The site on this target, a lipoyl-binding domain-containing protein from Chloroflexota, is a patch of short strands and loops where valines, an isoleucine, a proline and alanines lie among charged side chains and exposed backbone. A binder has to cover the nonpolar parts while finding partners for any polar groups it takes away from water. The binder here is an antibody Fv. Its structures and the outcomes of its mutations all come from computation, and no affinity has been measured.

The target sequence is: MRVPVEMPRLGYDTEVGKIGNWTAKVGDTVTAGQPIGELETEKATVEFESPAAGTLVEIVHPAGAEVAVGTVIAFVEDGK

The starting antibody is: VH: EVQLQQSGTVLARPGTSVKMSCKASGYIFTNYDIHWVKQRPGQGLEWIGSILPKVGLTNYKQKFKGKAKLTAVTSASTAYMEVNSLTNEDSAVYYCTRRDPVTGKDYWGQGTLVTVSA VL: DIQMTQTTSSLSASLGDRVTIGCRASQDIRNMLNWYQQKPDGAVRLLIYYADNLASGVPSRFSGSGSGTHFSLTISNLEQEDIGTYFCHQGFEYPLTFGSGTKLEIK

Backbone model:
Amino acid sequence: MRVPVEMPRLGYDTEVGKIGNWTAKVGDTVTAGQPIGELETEKATVEFESPAAGTLVEIVHPAGAEVAVGTVIAFVEDGK
Amino acid sequence: EVQLQQSGTVLARPGTSVKMSCKASGYIFTNYDIHWVKQRPGQGLEWIGSILPKVGLTNYKQKFKGKAKLTAVTSASTAYMEVNSLTNEDSAVYYCTRRDPVTGKDYWGQGTLVTVSA
Amino acid sequence: DIQMTQTTSSLSASLGDRVTIGCRASQDIRNMLNWYQQKPDGAVRLLIYYADNLASGVPSRFSGSGSGTHFSLTISNLEQEDIGTYFCHQGFEYPLTFGSGTKLEIK
Repeated sequence: MRVPVEMPRLGYDTEVGKIGNWTAKVGDTVTAGQPIGELETEKATVEFESPAAGTLVEIVHPAGAEVAVGTVIAFVEDGK
Repeated sequence: EVQLQQSGTVLARPGTSVKMSCKASGYIFTNYDIHWVKQRPGQGLEWIGSILPKVGLTNYKQKFKGKAKLTAVTSASTAYMEVNSLTNEDSAVYYCTRRDPVTGKDYWGQGTLVTVSA
Repeated sequence: DIQMTQTTSSLSASLGDRVTIGCRASQDIRNMLNWYQQKPDGAVRLLIYYADNLASGVPSRFSGSGSGTHFSLTISNLEQEDIGTYFCHQGFEYPLTFGSGTKLEIK
């Protein structure tokens, strides 16, 4: 199954997130909870993680993109 | 079949604005970003920016902030780009694109030629 | 901004030849490298995505390789229809950027 990675909500009132970096690449094998990228906030860089073990098969939004919370930003294929 | 149909050639005077269109068909318009690309005559390709049609959220290359304005009308499955304060440097072909590297397909409009002359 | 460099601006080759076009990124872009073909009439199509994946409907004589900062496109058994300009493109971070292009002519 292609498991969506969604832009997380980092704060109570946050509706938009900015992707700062992708630390994994398409084709990488990842574990559940493995950091795969970083979000930029006004105060800090915050890692976000894979929701599943599998292969990172798509990055939908590149680094520097601002997207709404809940937007699918990547897919992990878990083989199930 | 996915198609991006762009509006026709524009002949414009310096200092005016142009608004061009990119009508999408063959897919759910709000599921994919639309990107815009500029190509001056005999030159390479330059990314202008993107729009996420579902929410209207835009991302621009810095030099195009305030120069280009990206909008979308979801009920018409159409993205728009307006370029203001036209100069000779804005004479180019402008492409809209929808990217989908997972399916191995990437769709480009046929381009809109803008010629700015006095 | 990530600069994409194609040092060869034009290339002339014979039918049936094997050619390789290079592309270098100014910083690590992982495998987020696409190759596009622009036909003489201006039509643009995707050839290769994620550095080495063949796009749907593209002949298997096209292939891509590389990662990080160093990438190449190889065209084997050149055909007349391969005339055009080839652009590399990084999809790793905004602003998205293209190489300056390599024009391919058949002599």

Residues are numbered sequentially along each chain, not by an antibody numbering scheme. Each variant is built on the current lead and compared with it, beginning with the starting antibody.

Heavy-chain L52A shortens a leucine in CDR-H2 that rests against target H61 and V67. The computed result is much tighter binding, and this variant becomes the current lead. Alanine makes no steady contact with the target, so the gain comes with less contact at this position. A likely reading is that leucine crowds the site, and that removing its bulk lets the surrounding loops settle more comfortably.

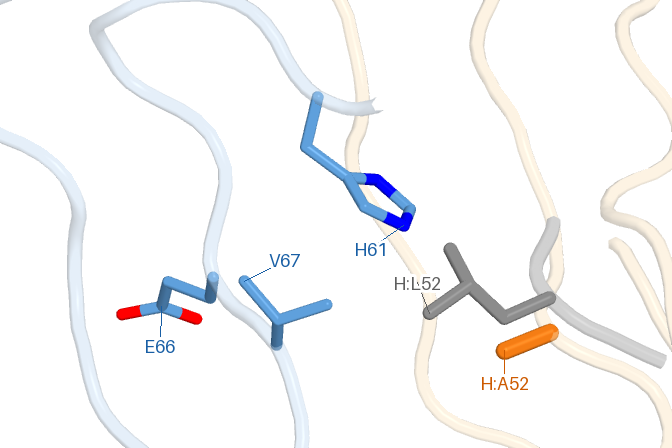
Heavy-chain L52A near target H61, E66 and V67, with the old side chain in gray, the new one in orange and target residues in blue. Throughout, dashed lines are the polar contacts of just the one model drawn; the text follows the consensus of the predictions, so the two can differ.

Heavy-chain D33W puts an indole ring into CDR-H1. The aspartate, which hydrogen-bonds to target H61 in the starting antibody, only grazes it in the current lead. According to the structural model, the mutation greatly decreases binding, and D33 stays. The variant cannot be placed reliably on the target, so there are no new contacts to read. Tryptophan may simply be too large for the space beside the histidine.

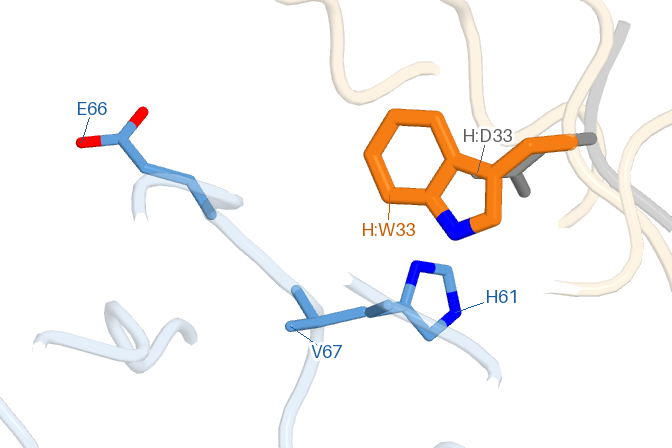
Heavy-chain D33W, laid onto the earlier design's pose, with target H61, E66 and V67.

Heavy-chain N59Q adds one methylene to a CDR-H2 asparagine that hydrogen-bonds to the backbone of target E66. This variant is predicted to bind far less tightly than the current lead and is set aside. Glutamine lies against target A65 without making the hydrogen bond, and light-chain Y94 loses its contact with target G64. A backbone partner has little freedom to move, so the same amide on a longer stalk probably overshoots it.

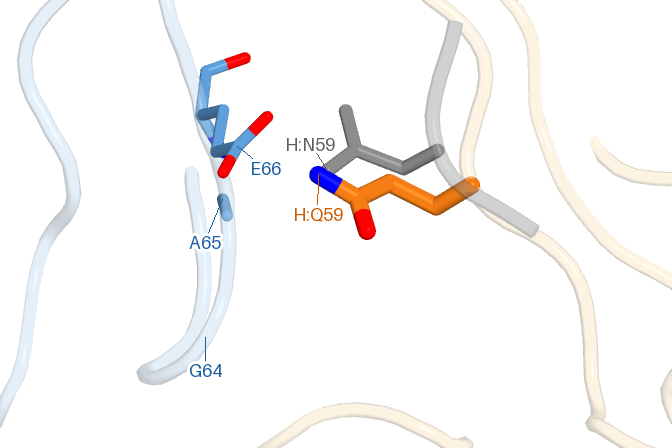
Heavy-chain N59Q beside target G64, A65 and E66.

Light-chain Y50R replaces a CDR-L2 tyrosine that lies against target V26 and E58 and hydrogen-bonds to the backbone of target I59. Here predicted binding gets much worse, so the tyrosine is kept. No dependable pose emerges. Although arginine could in principle pair with the glutamate, a flexible charged chain is probably a poor substitute for a ring that both covers a valine and holds a hydroxyl in position.

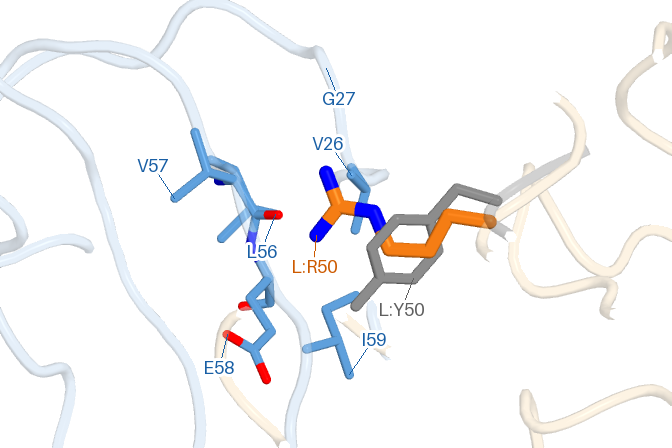
Light-chain Y50R, laid onto the earlier design's pose, with target residues including V26, E58 and I59.

Heavy-chain V102T exchanges a methyl for a hydroxyl in CDR-H3, where the valine only brushes target R2 and E58. The predicted change in binding is an increase, and the mutation joins the current lead. Threonine forms a hydrogen bond to target E58. It keeps nearly the shape of valine, so the gain plausibly comes from offering the neighboring carboxylate a donor without needing more room.

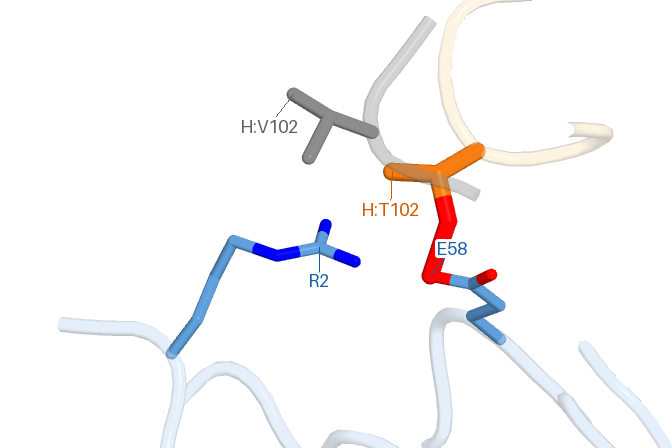
Heavy-chain V102T with target R2 and E58.

Heavy-chain P101I/G104I changes the same loop on either side of that threonine. The proline makes only glancing contact with target E58, and the glycine has no steady partner. With both isoleucines in place, the antibody is expected to bind better, and both are carried forward. Heavy-chain I101 nestles against target E58, V60 and F75, and its backbone hydrogen-bonds to target R2. Heavy-chain I104 just reaches E58, and light-chain Y50 also comes into contact with that glutamate. Added nonpolar contact and a reshaped loop could both help, but neither mutation is tested alone, so the credit belongs to the pair.

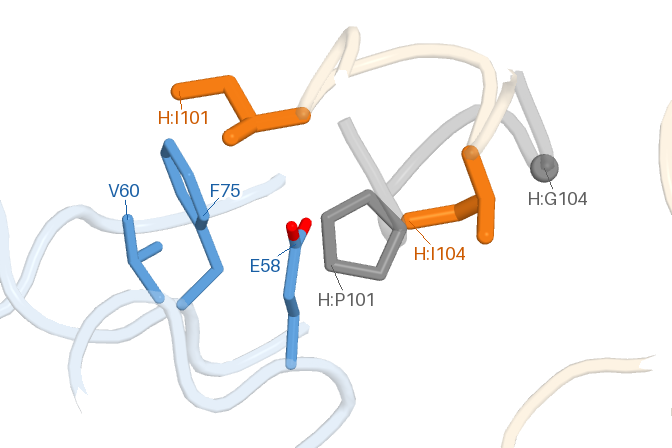
Heavy-chain P101I/G104I, with the old binder laid onto the new pose, near target E58, V60 and F75.

Light-chain Y50N/E93Y alters two loops. Y50 touches target V26 and E58 and bonds to the I59 backbone, while E93, in CDR-L3, rests against target A63. The calculation gives much weaker binding, and neither mutation is kept. The new asparagine hardly reaches V26 and makes no bond to I59, while the new tyrosine at 93 contacts target A63 and G64. Losing Y50 is a reasonable suspect, given the arginine result, but this variant cannot separate the two effects.

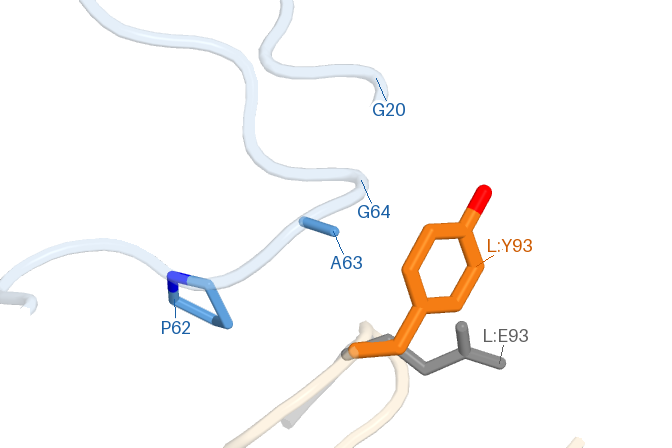
Light-chain E93Y, one mutation of the pair, with target G20, P62, A63 and G64.

Heavy-chain A52I puts a branched side chain where the alanine has no steady contact with the target. In the structural model this sharply decreases binding, so alanine remains. Isoleucine touches target H61 and V67, as the original leucine does. Heavy-chain D33 also regains its hydrogen bond to H61, and heavy-chain V55 meets target A68. These additions do not explain the loss, but both larger residues fare much worse than alanine, which supports the idea that bulk here strains the overall fit.

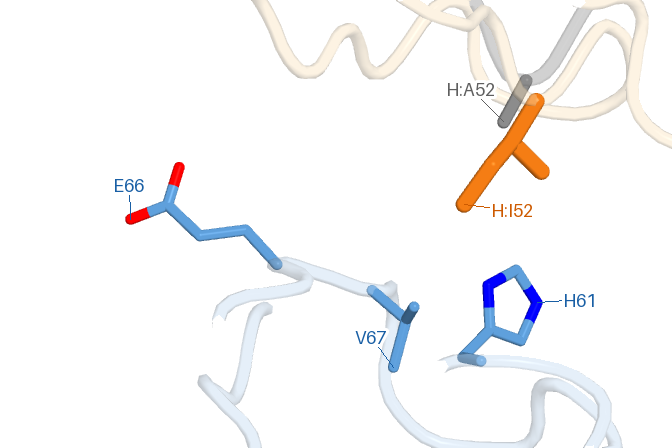
Heavy-chain A52I with target H61, E66 and V67.

Light-chain M32L swaps one nonpolar residue for another in CDR-L1, where methionine leans on target I59. The variant is predicted to hold the target much less tightly than the current lead and is dropped. Leucine still touches I59, but across the interface the backbone hydrogen bond from heavy-chain I101 to target R2 disappears. The local contacts say little about why the cost is so large. Perhaps the slender, flexible methionine fits a space that a branched chain cannot occupy without shifting its neighbors.

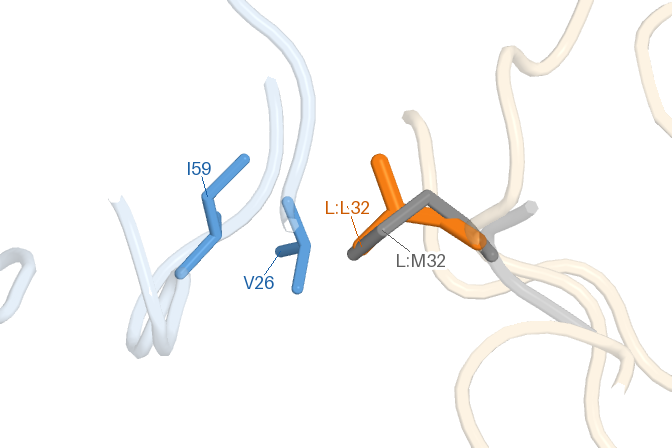
Light-chain M32L next to target V26 and I59.

Heavy-chain D33E keeps the negative charge but lengthens the side chain that skims target H61. Modelled binding gets much worse, and the current lead is unchanged. Glutamate presses more fully against H61, while heavy-chain I101 loses its backbone bond to target R2. Charge alone is evidently not enough, and the extra length may nudge the two proteins out of alignment.

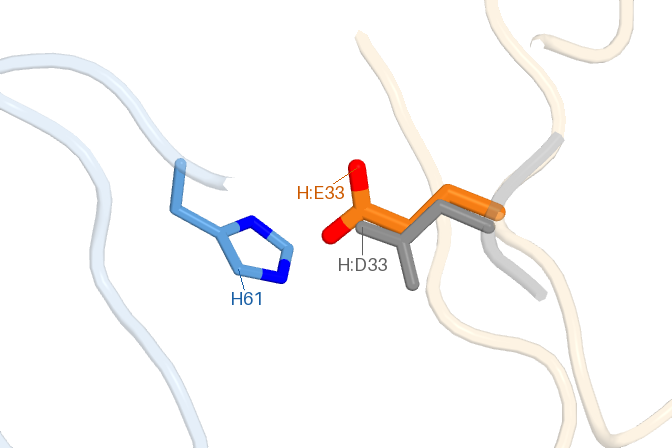
Heavy-chain D33E beside target H61.

Heavy-chain D33I makes that same position nonpolar, again replacing the aspartate's light touch on target H61. The computed change is a large decrease in binding, and the aspartate is retained. The model finds no convincing placement for this variant. With tryptophan, glutamate and isoleucine all faring poorly, the position seems to need a short polar side chain, possibly to support the antibody's own loops as much as to meet the target.

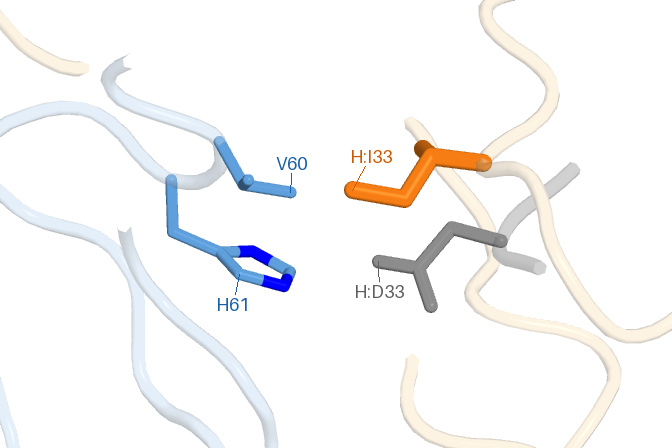
Heavy-chain D33I with target V60 and H61.

Light-chain F92V removes an aromatic ring from CDR-L3, at a residue whose contact with target A63 is a hydrogen bond between the two backbones. With valine in place, the antibody is expected to bind far worse, so phenylalanine stays. The backbone bond survives, and the contacts therefore do not account for the result. The ring may help hold the loop in shape, a job that would not show up as a contact with the target.

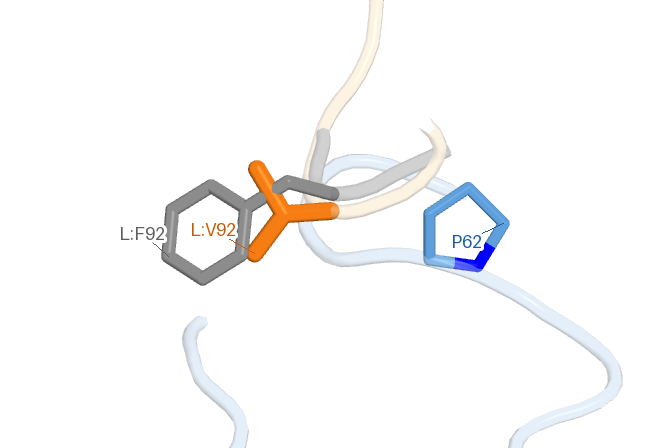
Light-chain F92V near target P62.

Heavy-chain N59M replaces the asparagine that now both lies against target E66 and hydrogen-bonds to its backbone. Computed binding is much weaker, and the mutation is discarded. The pose is too uncertain to interpret. Methionine has no amide to reproduce the bond, and it may leave a polar backbone group covered but unpaired.

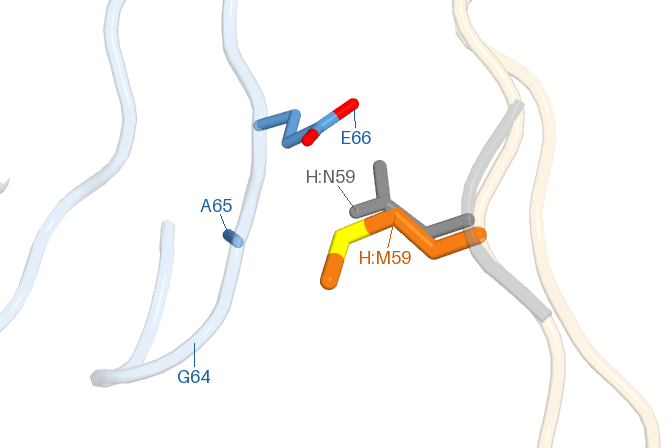
Heavy-chain N59M, laid onto the earlier design's pose, with target G64, A65 and E66.

Light-chain N31W introduces a large aromatic residue into CDR-L1, in place of an asparagine that hydrogen-bonds to the backbone of target V26. The model indicates a steep fall in binding, so N31 is kept. This variant also has no trustworthy pose. An indole is unlikely to match the reach of a small amide, and its bulk may keep the loop from approaching the target backbone.

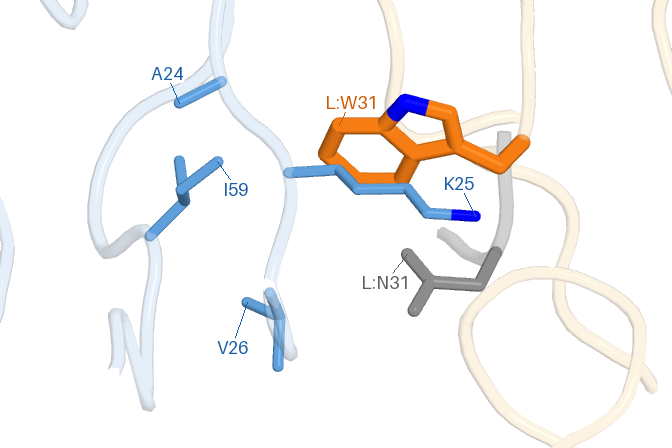
Light-chain N31W with target A24, K25, V26 and I59.

Heavy-chain N59G removes altogether the side chain that touches target E66 and bonds to its backbone. The variant is predicted to bind far more weakly than the current lead and goes no further. Its position on the target is unresolved. Glycine cannot crowd anything, so excess size cannot be the whole explanation at this position. The asparagine appears to contribute something of its own, probably a well-placed hydrogen bond.

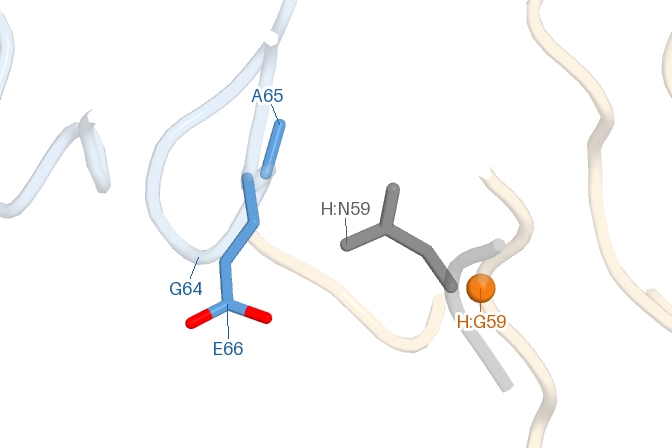
Heavy-chain N59G beside target G64, A65 and E66.

Light-chain E93R reverses the charge of the CDR-L3 residue that sits against target A63. Predicted binding gets better, and this variant becomes the current lead. Arginine keeps the A63 contact and hydrogen-bonds to target N21 and the backbone of target G20, while light-chain L96 comes against target P62. In exchange, heavy-chain I101 loses its bond to target R2, and light-chain Y50 its contact with target E58. Arginine's length and hydrogen-bond donors probably let it use partners that glutamate cannot. The R2 bond is evidently dispensable, so its loss alone is a doubtful explanation for the M32L and D33E results.

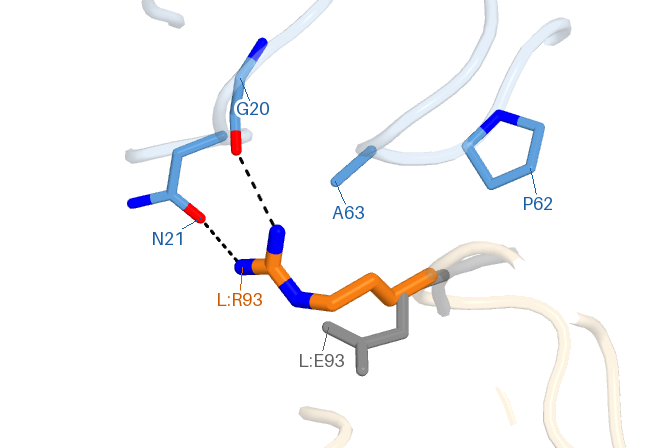
Light-chain E93R with target G20, N21, P62 and A63.

Heavy-chain L57Q puts a polar amide into CDR-H2, where leucine covers target V16 and V67. The modelled effect on binding is a large decrease, and leucine stays. No reliable complex is obtained. Valine side chains offer an amide nothing to hydrogen-bond with, so glutamine would probably give up water and nonpolar contact for little in return.

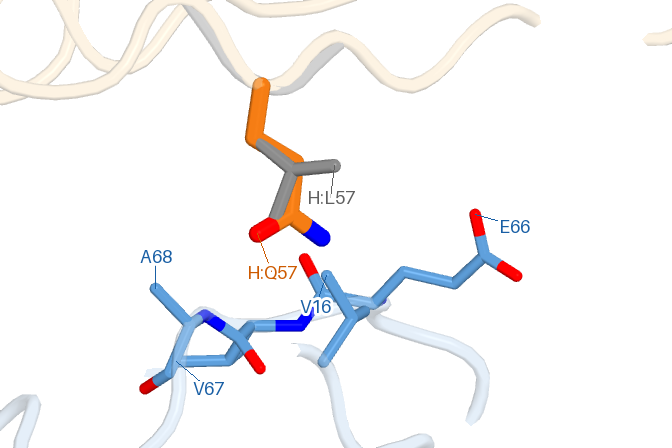
Heavy-chain L57Q, laid onto the earlier design's pose, with target V16, E66, V67 and A68.

Heavy-chain N59H and light-chain Y50M are introduced together. The asparagine touches target E66 and bonds to its backbone, while the tyrosine covers target V26 and bonds to the I59 backbone. With both mutations in place, the antibody is expected to bind much worse, and neither is adopted. Histidine preserves the E66 bond and contacts target A65 and E66, whereas methionine keeps the V26 contact but loses the I59 bond. That points toward the missing tyrosine hydroxyl, although histidine is not tested alone and may carry its own cost.

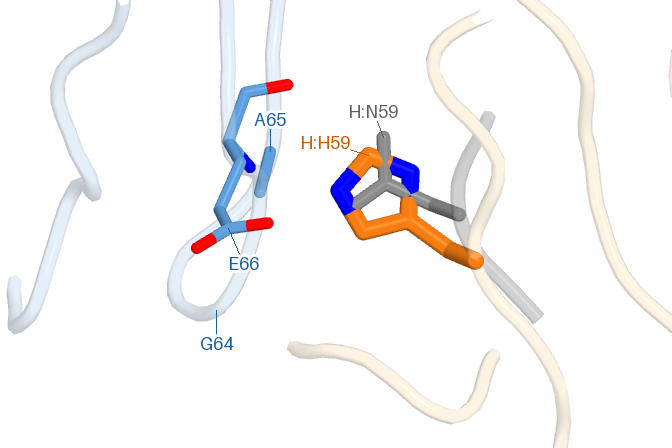
Heavy-chain N59H, one mutation of the pair, with target G64, A65 and E66.

The best design overall carries heavy-chain L52A/P101I/V102T/G104I and light-chain E93R. It is predicted to bind far better than the starting antibody, and its interface is modelled with confidence.

Its sequence is: VH: EVQLQQSGTVLARPGTSVKMSCKASGYIFTNYDIHWVKQRPGQGLEWIGSIAPKVGLTNYKQKFKGKAKLTAVTSASTAYMEVNSLTNEDSAVYYCTRRDITTIKDYWGQGTLVTVSA VL: DIQMTQTTSSLSASLGDRVTIGCRASQDIRNMLNWYQQKPDGAVRLLIYYADNLASGVPSRFSGSGSGTHFSLTISNLEQEDIGTYFCHQGFRYPLTFGSGTKLEIK

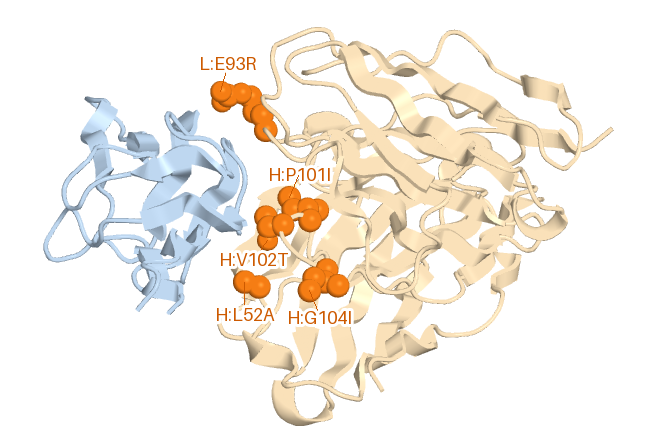
The whole final complex, with the target in pale blue, the binder in pale orange and side chains that differ from the start as orange spheres.

For this target, the predictions favor a binder that pairs precisely with exposed backbone. Heavy-chain N59 meets target E66, and light-chain R30, N31 and Y50 meet target W22, V26 and I59, respectively. Short amides suit heavy-chain 59 and light-chain 31, and light-chain 50 does best with tyrosine's combination of ring and hydroxyl. In CDR-L3, light-chain F92 and Y94 bond through their own backbones to target A63, and a long donor such as arginine at 93 reaches target G20 and N21.

Between these bonds, the models favor closely fitted nonpolar cover: heavy-chain L57 over target V16 and V67, light-chain M32 against target I59, and light-chain Y94 and L96 around target P62. In CDR-H3 they favor threonine at heavy-chain 102 and the isoleucine pair at 101 and 104, although that loop is not among the firm contacts of the final model.

Near target H61, the predictions favor small side chains, with alanine at heavy-chain 52 and aspartate at heavy-chain 33. They argue against adding bulk there, resizing the amides that meet backbone, making heavy-chain 57 polar, branching light-chain 32, or trading the ring at light-chain 92 for valine, even when a change appears to preserve or add contact.